Biochemist: The target is a ribosomal protein eL8/eL30/eS12/Gadd45 domain-containing protein from Petrotogaceae: MNKEDKILGLIGFSSRTRSFVFGKDGIRSYIKSLQNKKVVIIASDTGKSTKDDTIKRCESFNVPCVVLKTKTKEDLSNALGKTEVSIVGIEDENIVKGILDLVGGDA

The starting nanobody, numbered sequentially like the target, is: QLQLVESGGGLVQAGGSMRLSCAASGSISIKNMGWHRQAPGKQRELVAAIEGDSTDYDDSVKGRFTISRDNTKNTVYLQMNSLKVEDTAVYYCARIFDRELNAFGYWGQGTQVTVSS

Co-folded model of the target and the binder:
């Protein structure tokens, strides 16, 4: 099974509890927040400038960031029950842990 | 707050040796870790990686640098031997995520290594 499929599944759980943020201001605030465990997910077809700026901001605030290789904005939006989502931050720390374990090879 | 803390840097003569340490907060897995360096005016580059039981090195440090892990101290080390002036850089440890994914995160603050001729 593709790990990106598993990531989308975990993101789907955050949608059920509405424990996610998206949008330019939402993502900026999330990255800066004092939440202990964070992860930012970027869709594969996000524009280069937006992608690069987000990565730099995540690095500055020591926030893990996953840039999807194959899953698009449509895939990400469908997992969240939304439209036009290119970047998502996960607020449920248990789901964050699940995603980080998966991408770290520990899951 | 999850943290990686580098230490052990300083000034050393060319040809000398130095060991860097990277202490991880107890909840950060050190199974897959890397040492990166950033010389003045250059981009940060990966110089050594430990992933499970496997290690890998940039060609510029192969044979001179050794990465190792002590799970009882939740700490990763970089042993640097036969140091050269071009090894002068700020050294950062970071968690390496699965290389099949584009994932980034958990950087230390860095420790300065200066190699004098």
């Amino acid at each position: 099974m593709n790990k990106e499929d598993k990531i989308l599944g975990l993101i789907g759980f955050s949608s059920r509890t509405r424990s996610f943020v998206f949008g330019k201001d939402g993502i900026r605030s999330y990255i800066k927040s004092l939440q202990n465990k964070k992860v930012v997910i970027i869709a594969s077809d996000t524009g280069k400038s937006t992608k690069d700026d987000t990565i730099k901001r995540c690095e500055s605030f020591n926030v893990p960031c996953v840039v999807l290789k194959t899953k698009t904005k449509e895939d990400l939006s469908n997992a969240l029950g939304k439209t036009e989502v290119s970047i998502v931050g996960i607020e449920d720390e248990n789901i964050v842990k699940g995603i980080l374990d998966l991408v770290g090879g520990d899951a | 707050q999850l943290q990686l803390v580098e230490s052990g840097g300083g000034l050393v003569q060319a040809g000398g040796s130095m060991r860097l340490s990277c202490a991880a907060s107890g909840s950060i897995s050190i199974k897959n870790m890397g040492w990166h360096r950033q010389a003045p005016g250059k981009q940060r580059e990966l110089v050594a990686a430990i992933e499970g039981d496997s290690t890998d090195y940039d060609d510029s440090v192969k044979g001179r640098f050794t990465i190792s892990r002590d799970n009882t101290k939740n700490t990763v080390y970089l042993q640097m031997n036969s140091l050269k002036v071009e090894d002068t850089a700020v050294y950062y440890c970071a968690r390496i995520f699965d290389r099949e994914l584009n994932a980034f995160g958990y950087w230390g603050q860095g420790t300065q290594v200066t190699v004098s001729s």

Structural biologist: All structures and binding effects here are computational predictions, not experimental measurements.

Biochemist: In the first trial, how do Phe97Leu, Asn102Phe and Ala103Tyr affect recognition of the target?

Structural biologist: Predicted recognition suffers. In the starting CDR3, Phe97 rests against target Val103 and Gly104, Ala103 meets that same valine, and Asn102 forms a backbone hydrogen bond with target Val67. The variant has no reliable pose. The larger rings may crowd the interface, but no single replacement can be blamed.

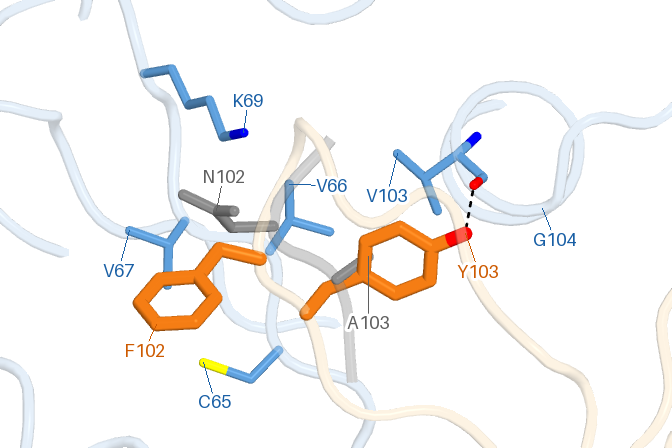
Asn102Phe and Ala103Tyr near target Val67, Lys69 and Val103, with old side chains gray, new ones orange and target residues blue. Only one of the repeated predictions is pictured each time, with dashes for its possible hydrogen bonds; the text goes by what most predictions agree on, which may be fewer bonds.

Biochemist: What does Leu101Asp do to target engagement?

Structural biologist: Engagement is predicted to weaken. Leu101 in CDR3 lies against target Lys3 and Val103, and with aspartate the binder cannot be placed confidently. A short, charged side chain probably suits the valine and the lysine's hydrocarbon stem poorly.

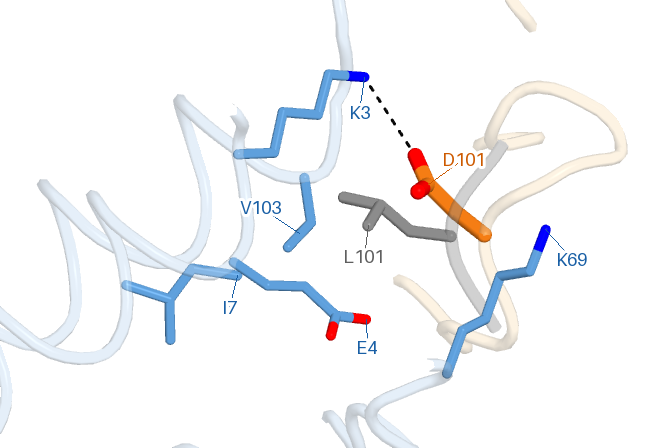
Leu101Asp beside target Lys3, Glu4 and Val103.

Biochemist: Should Ser54Arg with Asn102Gly be avoided?

Structural biologist: No, the pair boosts predicted binding and becomes the baseline. Neither residue at CDR2 position 54 makes a lasting contact. Gly102 gives up the backbone bond to target Val67 and only grazes target Cys65. Other hydrogen bonds disappear too, while framework Arg44 gains a salt bridge to target Glu59 and binder Phe97 reaches target Pro64. Glycine's flexibility may let the binder resettle, though its effect isn't isolated.

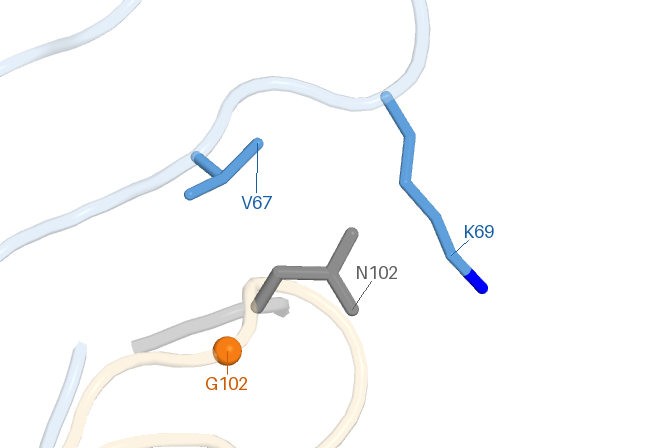
Asn102Gly beside target Val67 and Lys69.

Biochemist: How does Lys31Ile with Glu100Asp rank against that baseline?

Structural biologist: Far below it in predicted binding. Lys31 in CDR1 has no persistent contact, and Glu100 in CDR3 only brushes target Lys69. No dependable pose emerges, which those sparse contacts don't explain.

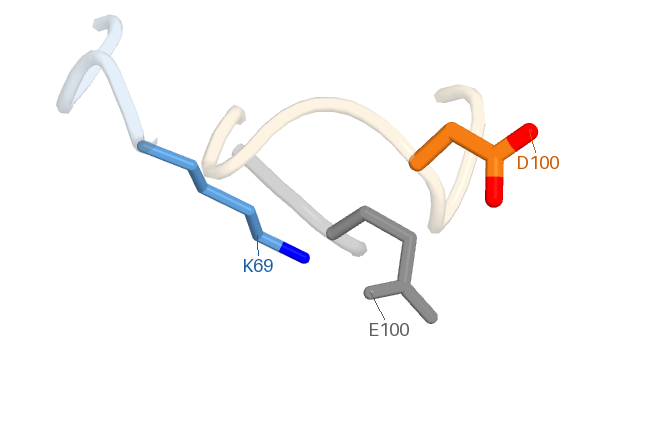
Glu100Asp beside target Lys69.

Biochemist: Can you help me understand how Glu100Asp, Gly102Leu and Gly105Ala affect recognition?

Structural biologist: Modelled recognition improves, and all three enter the baseline. Leu102 now lies against target Val67, a plausible hydrophobic match. Ala105 sits more firmly on target Pro64, while Asp100 stays marginal. Binder Gln1 gains a hydrogen bond to the target's Phe61 backbone, and binder Phe97 and Asp98 lose their packing against target Val103. This trial alone cannot apportion the credit.

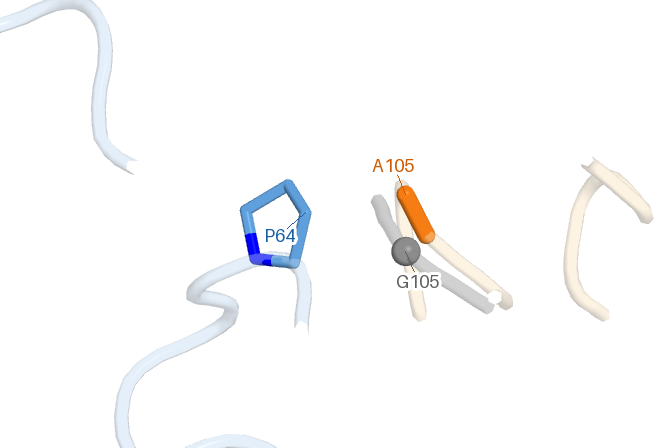
Gly105Ala beside target Pro64.

Biochemist: What do you expect for engagement with Glu51Arg and Phe97Gly?

Structural biologist: Much weaker predicted engagement. Glu51 in CDR2 has no stable partner, but binder Phe97 covers target Leu100 and Gly104. The variant finds no convincing pose. Losing the ring from that nonpolar helical patch is a likely cause, although the charge reversal could contribute.

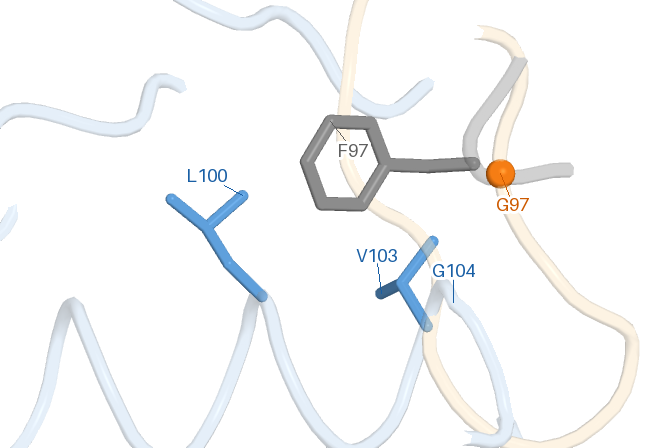
Phe97Gly, laid onto the earlier design's pose, near target Leu100, Val103 and Gly104.

Biochemist: Should a designer avoid Ala103Asp with Tyr106Val?

Structural biologist: Yes, computed binding drops sharply. Binder Ala103 sits lightly against target Cys65, Val66 and Val103, while Tyr106 in CDR3 hydrogen-bonds through its backbone to target Asn62. The variant's placement is uncertain. Putting a carboxylate among those nonpolar residues is probably costly, but the valine may matter too.

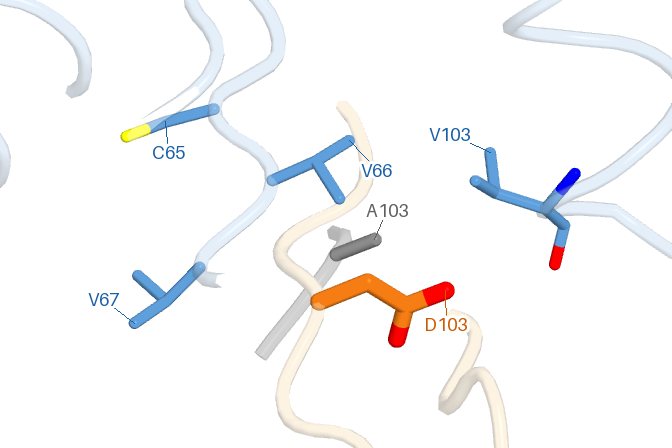
Ala103Asp among target Cys65, Val66, Val67 and Val103.

Biochemist: Where does the combination of Asp100Arg, Leu101Ile and Tyr106Asn rank?

Structural biologist: Far below the baseline in predicted binding. In that baseline, Leu101 contacts target Glu4, Val66 and Val67 and pairs its backbone with Val67 on the target's strand. Binder Asp100 is peripheral, and Tyr106 bonds to target Asn62. No trustworthy pose remains. Isoleucine branches closer to the backbone than leucine and may fit poorly, though it isn't tested alone.

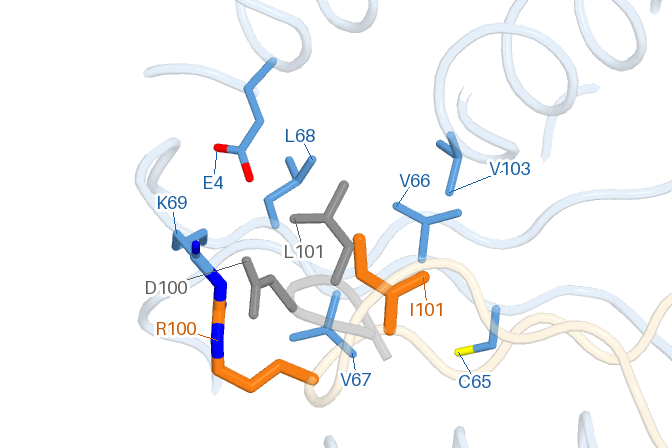
Leu101Ile and Asp100Arg near target Glu4, Val66, Val67 and Lys69.

Biochemist: How does recognition respond to Phe97Leu with Leu101Ile?

Structural biologist: It suffers greatly in the prediction. These replacements alter both the ring lying on target Leu100 and Gly104 and the leucine against the target's strand, and no clear binding arrangement results. Both positions remain hydrophobic, which suggests that shape matters as well.

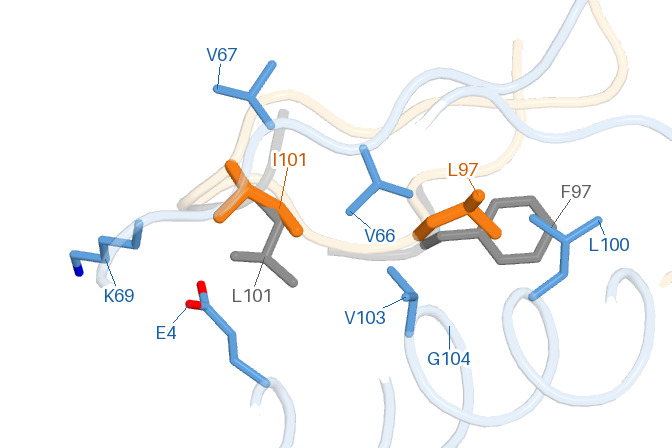
Leu101Ile and Phe97Leu near target Val66, Val67, Leu100 and Gly104.

Biochemist: What follows for engagement from Arg95Asn, Phe97Val and Tyr106Asn?

Structural biologist: Engagement is expected to be much weaker. Neutral asparagine cannot reproduce the salt bridge from CDR3's Arg95 to target Asp106, and valine offers target Leu100 less surface than phenylalanine. Without a reliable pose, I cannot separate these effects or say whether the backbone bond to target Asn62 survives.

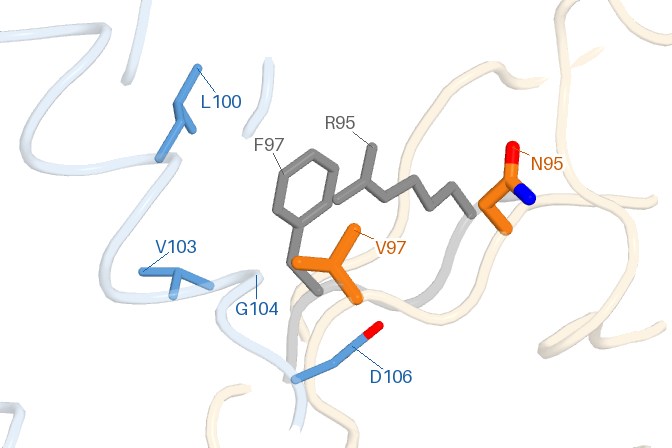
Phe97Val and Arg95Asn near target Leu100, Gly104 and Asp106.

Biochemist: Should Leu101Tyr, Phe104Tyr and Tyr106Asn together be avoided?

Structural biologist: Yes, predicted binding drops. Tyr101 keeps the backbone bond to target Val67, hydrogen-bonds to target Glu4 and reaches target Lys3, Leu68 and Lys69. Binder position 104 still skims target Pro64 and Cys65, and Asn106 retains the backbone bond to target Asn62. Binder Asp98 regains target Val103, while Gln1 loses its bond. These contacts don't readily explain the decline.

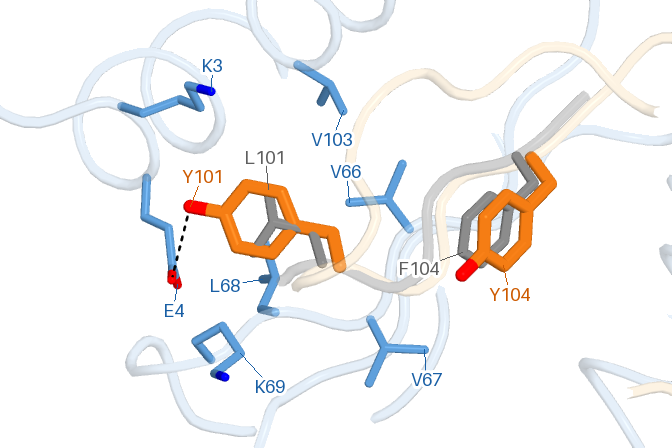
Leu101Tyr and Phe104Tyr with target Lys3, Glu4, Val66, Val67 and Lys69.

Biochemist: How should Ala105Gly be ranked?

Structural biologist: Above the baseline in predicted binding, so it is carried forward. Restoring glycine removes the contact with target Pro64, and the hydrogen bonds from binder Gln1 to target Phe61 and binder Tyr106 to target Asn62 also go. Those losses don't explain a gain, though the loop might be less strained. The earlier improvement involving Ala105 probably came from its companion replacements.

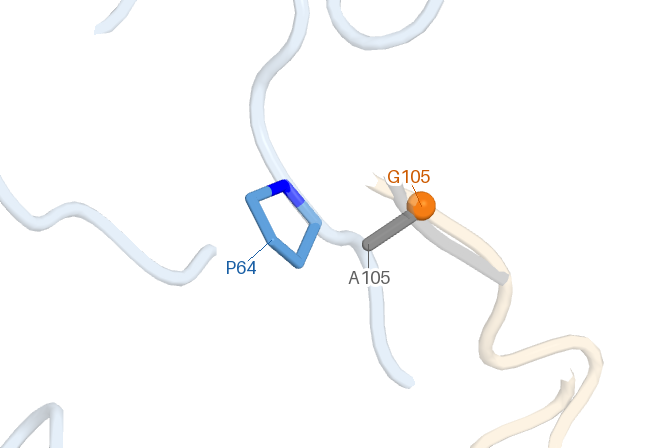
Ala105Gly beside target Pro64.

Biochemist: I wonder what Leu101Ile with Ala103Tyr does to recognition.

Structural biologist: Predicted recognition suffers badly. In the new baseline, Leu101 lies along target Val66, Val67 and Lys69, and binder Ala103 also rests on Val66. The variant cannot be positioned with confidence. Tyrosine may be too large for alanine's space, and isoleucine may be the wrong shape.

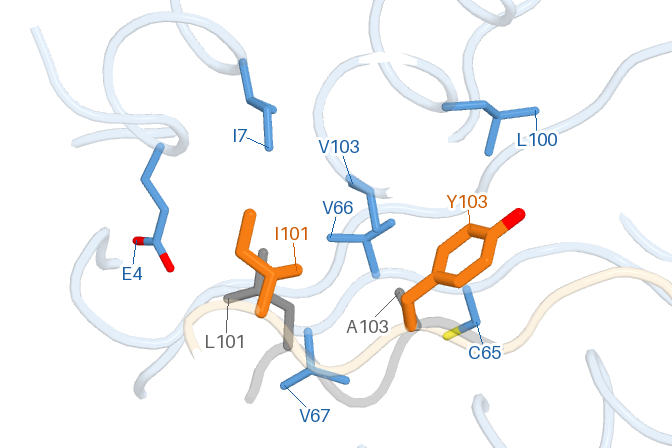
Leu101Ile and Ala103Tyr near target Val66, Val67, Leu100 and Val103.

Biochemist: What is the prediction for engagement with Phe97Leu and Arg99Gly?

Structural biologist: Much weaker engagement is expected. Binder Phe97 covers target Leu100 and Gly104, whereas Arg99 in CDR3 has no regular partner. No credible pose appears. Leucine may not substitute for the flat ring, or glycine may loosen the loop.

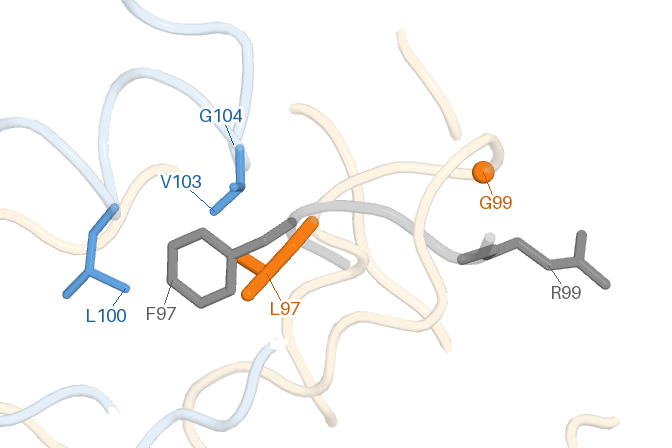
Phe97Leu and Arg99Gly with target Leu100, Val103 and Gly104.

Biochemist: Should the combination of Glu51Arg, Asp56Ser and Phe97Gly be avoided?

Structural biologist: Yes, modelled binding falls steeply. Neither CDR2 position holds a contact before or after. Gly97 loses target Leu100 and Gly104 and merely brushes target Val103. Binder Lys31, Asn32 and Asp98 gain hydrogen bonds to the target's backbone, but binder Leu101 loses target Val66 and its backbone bond to Val67. The ring may therefore help hold the loop against the strand.

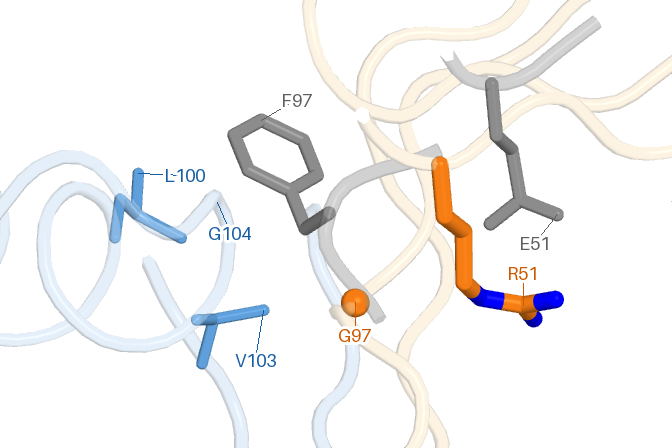
Phe97Gly and Glu51Arg with target Leu100, Val103 and Gly104.

Biochemist: Where does Leu101Val rank?

Structural biologist: Far below the baseline in predicted binding. Leucine contacts target Val66, Val67 and Lys69, while valine yields no dependable pose. Here the position is isolated. Valine is shorter and, like isoleucine, branches next to the backbone, so the site probably needs leucine's reach and shape.

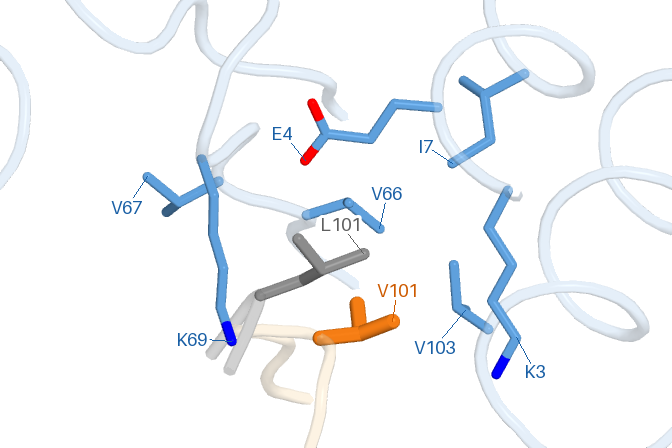
Leu101Val near target Val66, Val67 and Lys69.

Biochemist: Which design is best overall?

Structural biologist: The baseline reached with Ala105Gly, which differs from the start by Ser54Arg, Glu100Asp and Asn102Leu. Its predicted binding is far better than the starting design's, with moderate confidence in the interface. Its sequence is: QLQLVESGGGLVQAGGSMRLSCAASGSISIKNMGWHRQAPGKQRELVAAIEGDRTDYDDSVKGRFTISRDNTKNTVYLQMNSLKVEDTAVYYCARIFDRDLLAFGYWGQGTQVTVSS

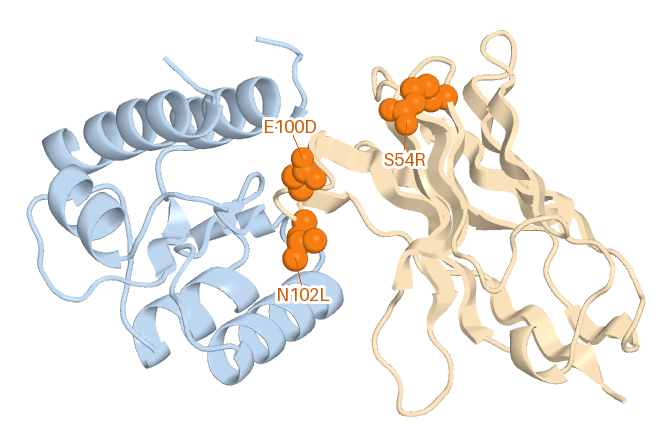
The whole final complex, with the target pale blue, the binder pale orange and side chains that differ from the start as orange spheres.

Biochemist: What does this target want from a binder?

Structural biologist: The predictions favor a CDR3 that spans the target's strand and a neighbouring helix. Along the strand, they favor binder Leu101 with its backbone bond to target Val67, Leu102 against that same valine, and a small Ala103 against target Val66. On the helix, they favor aromatic Phe97 over target Leu100 and Gly104.

Salt bridges surround this core, joining binder Arg44, Arg95 and Asp98 to target Glu59, Asp106 and Lys3, respectively. Framework Trp107 adds contacts with target Glu59 and Asn62, and glycine is preferred to alanine at binder position 105.

The clearest things to avoid are aspartate and valine at binder position 101. Isoleucine or tyrosine there, smaller residues at 97, bulk or charge at 103, and replacing Tyr106 also look unfavorable, although that evidence comes only from combined replacements.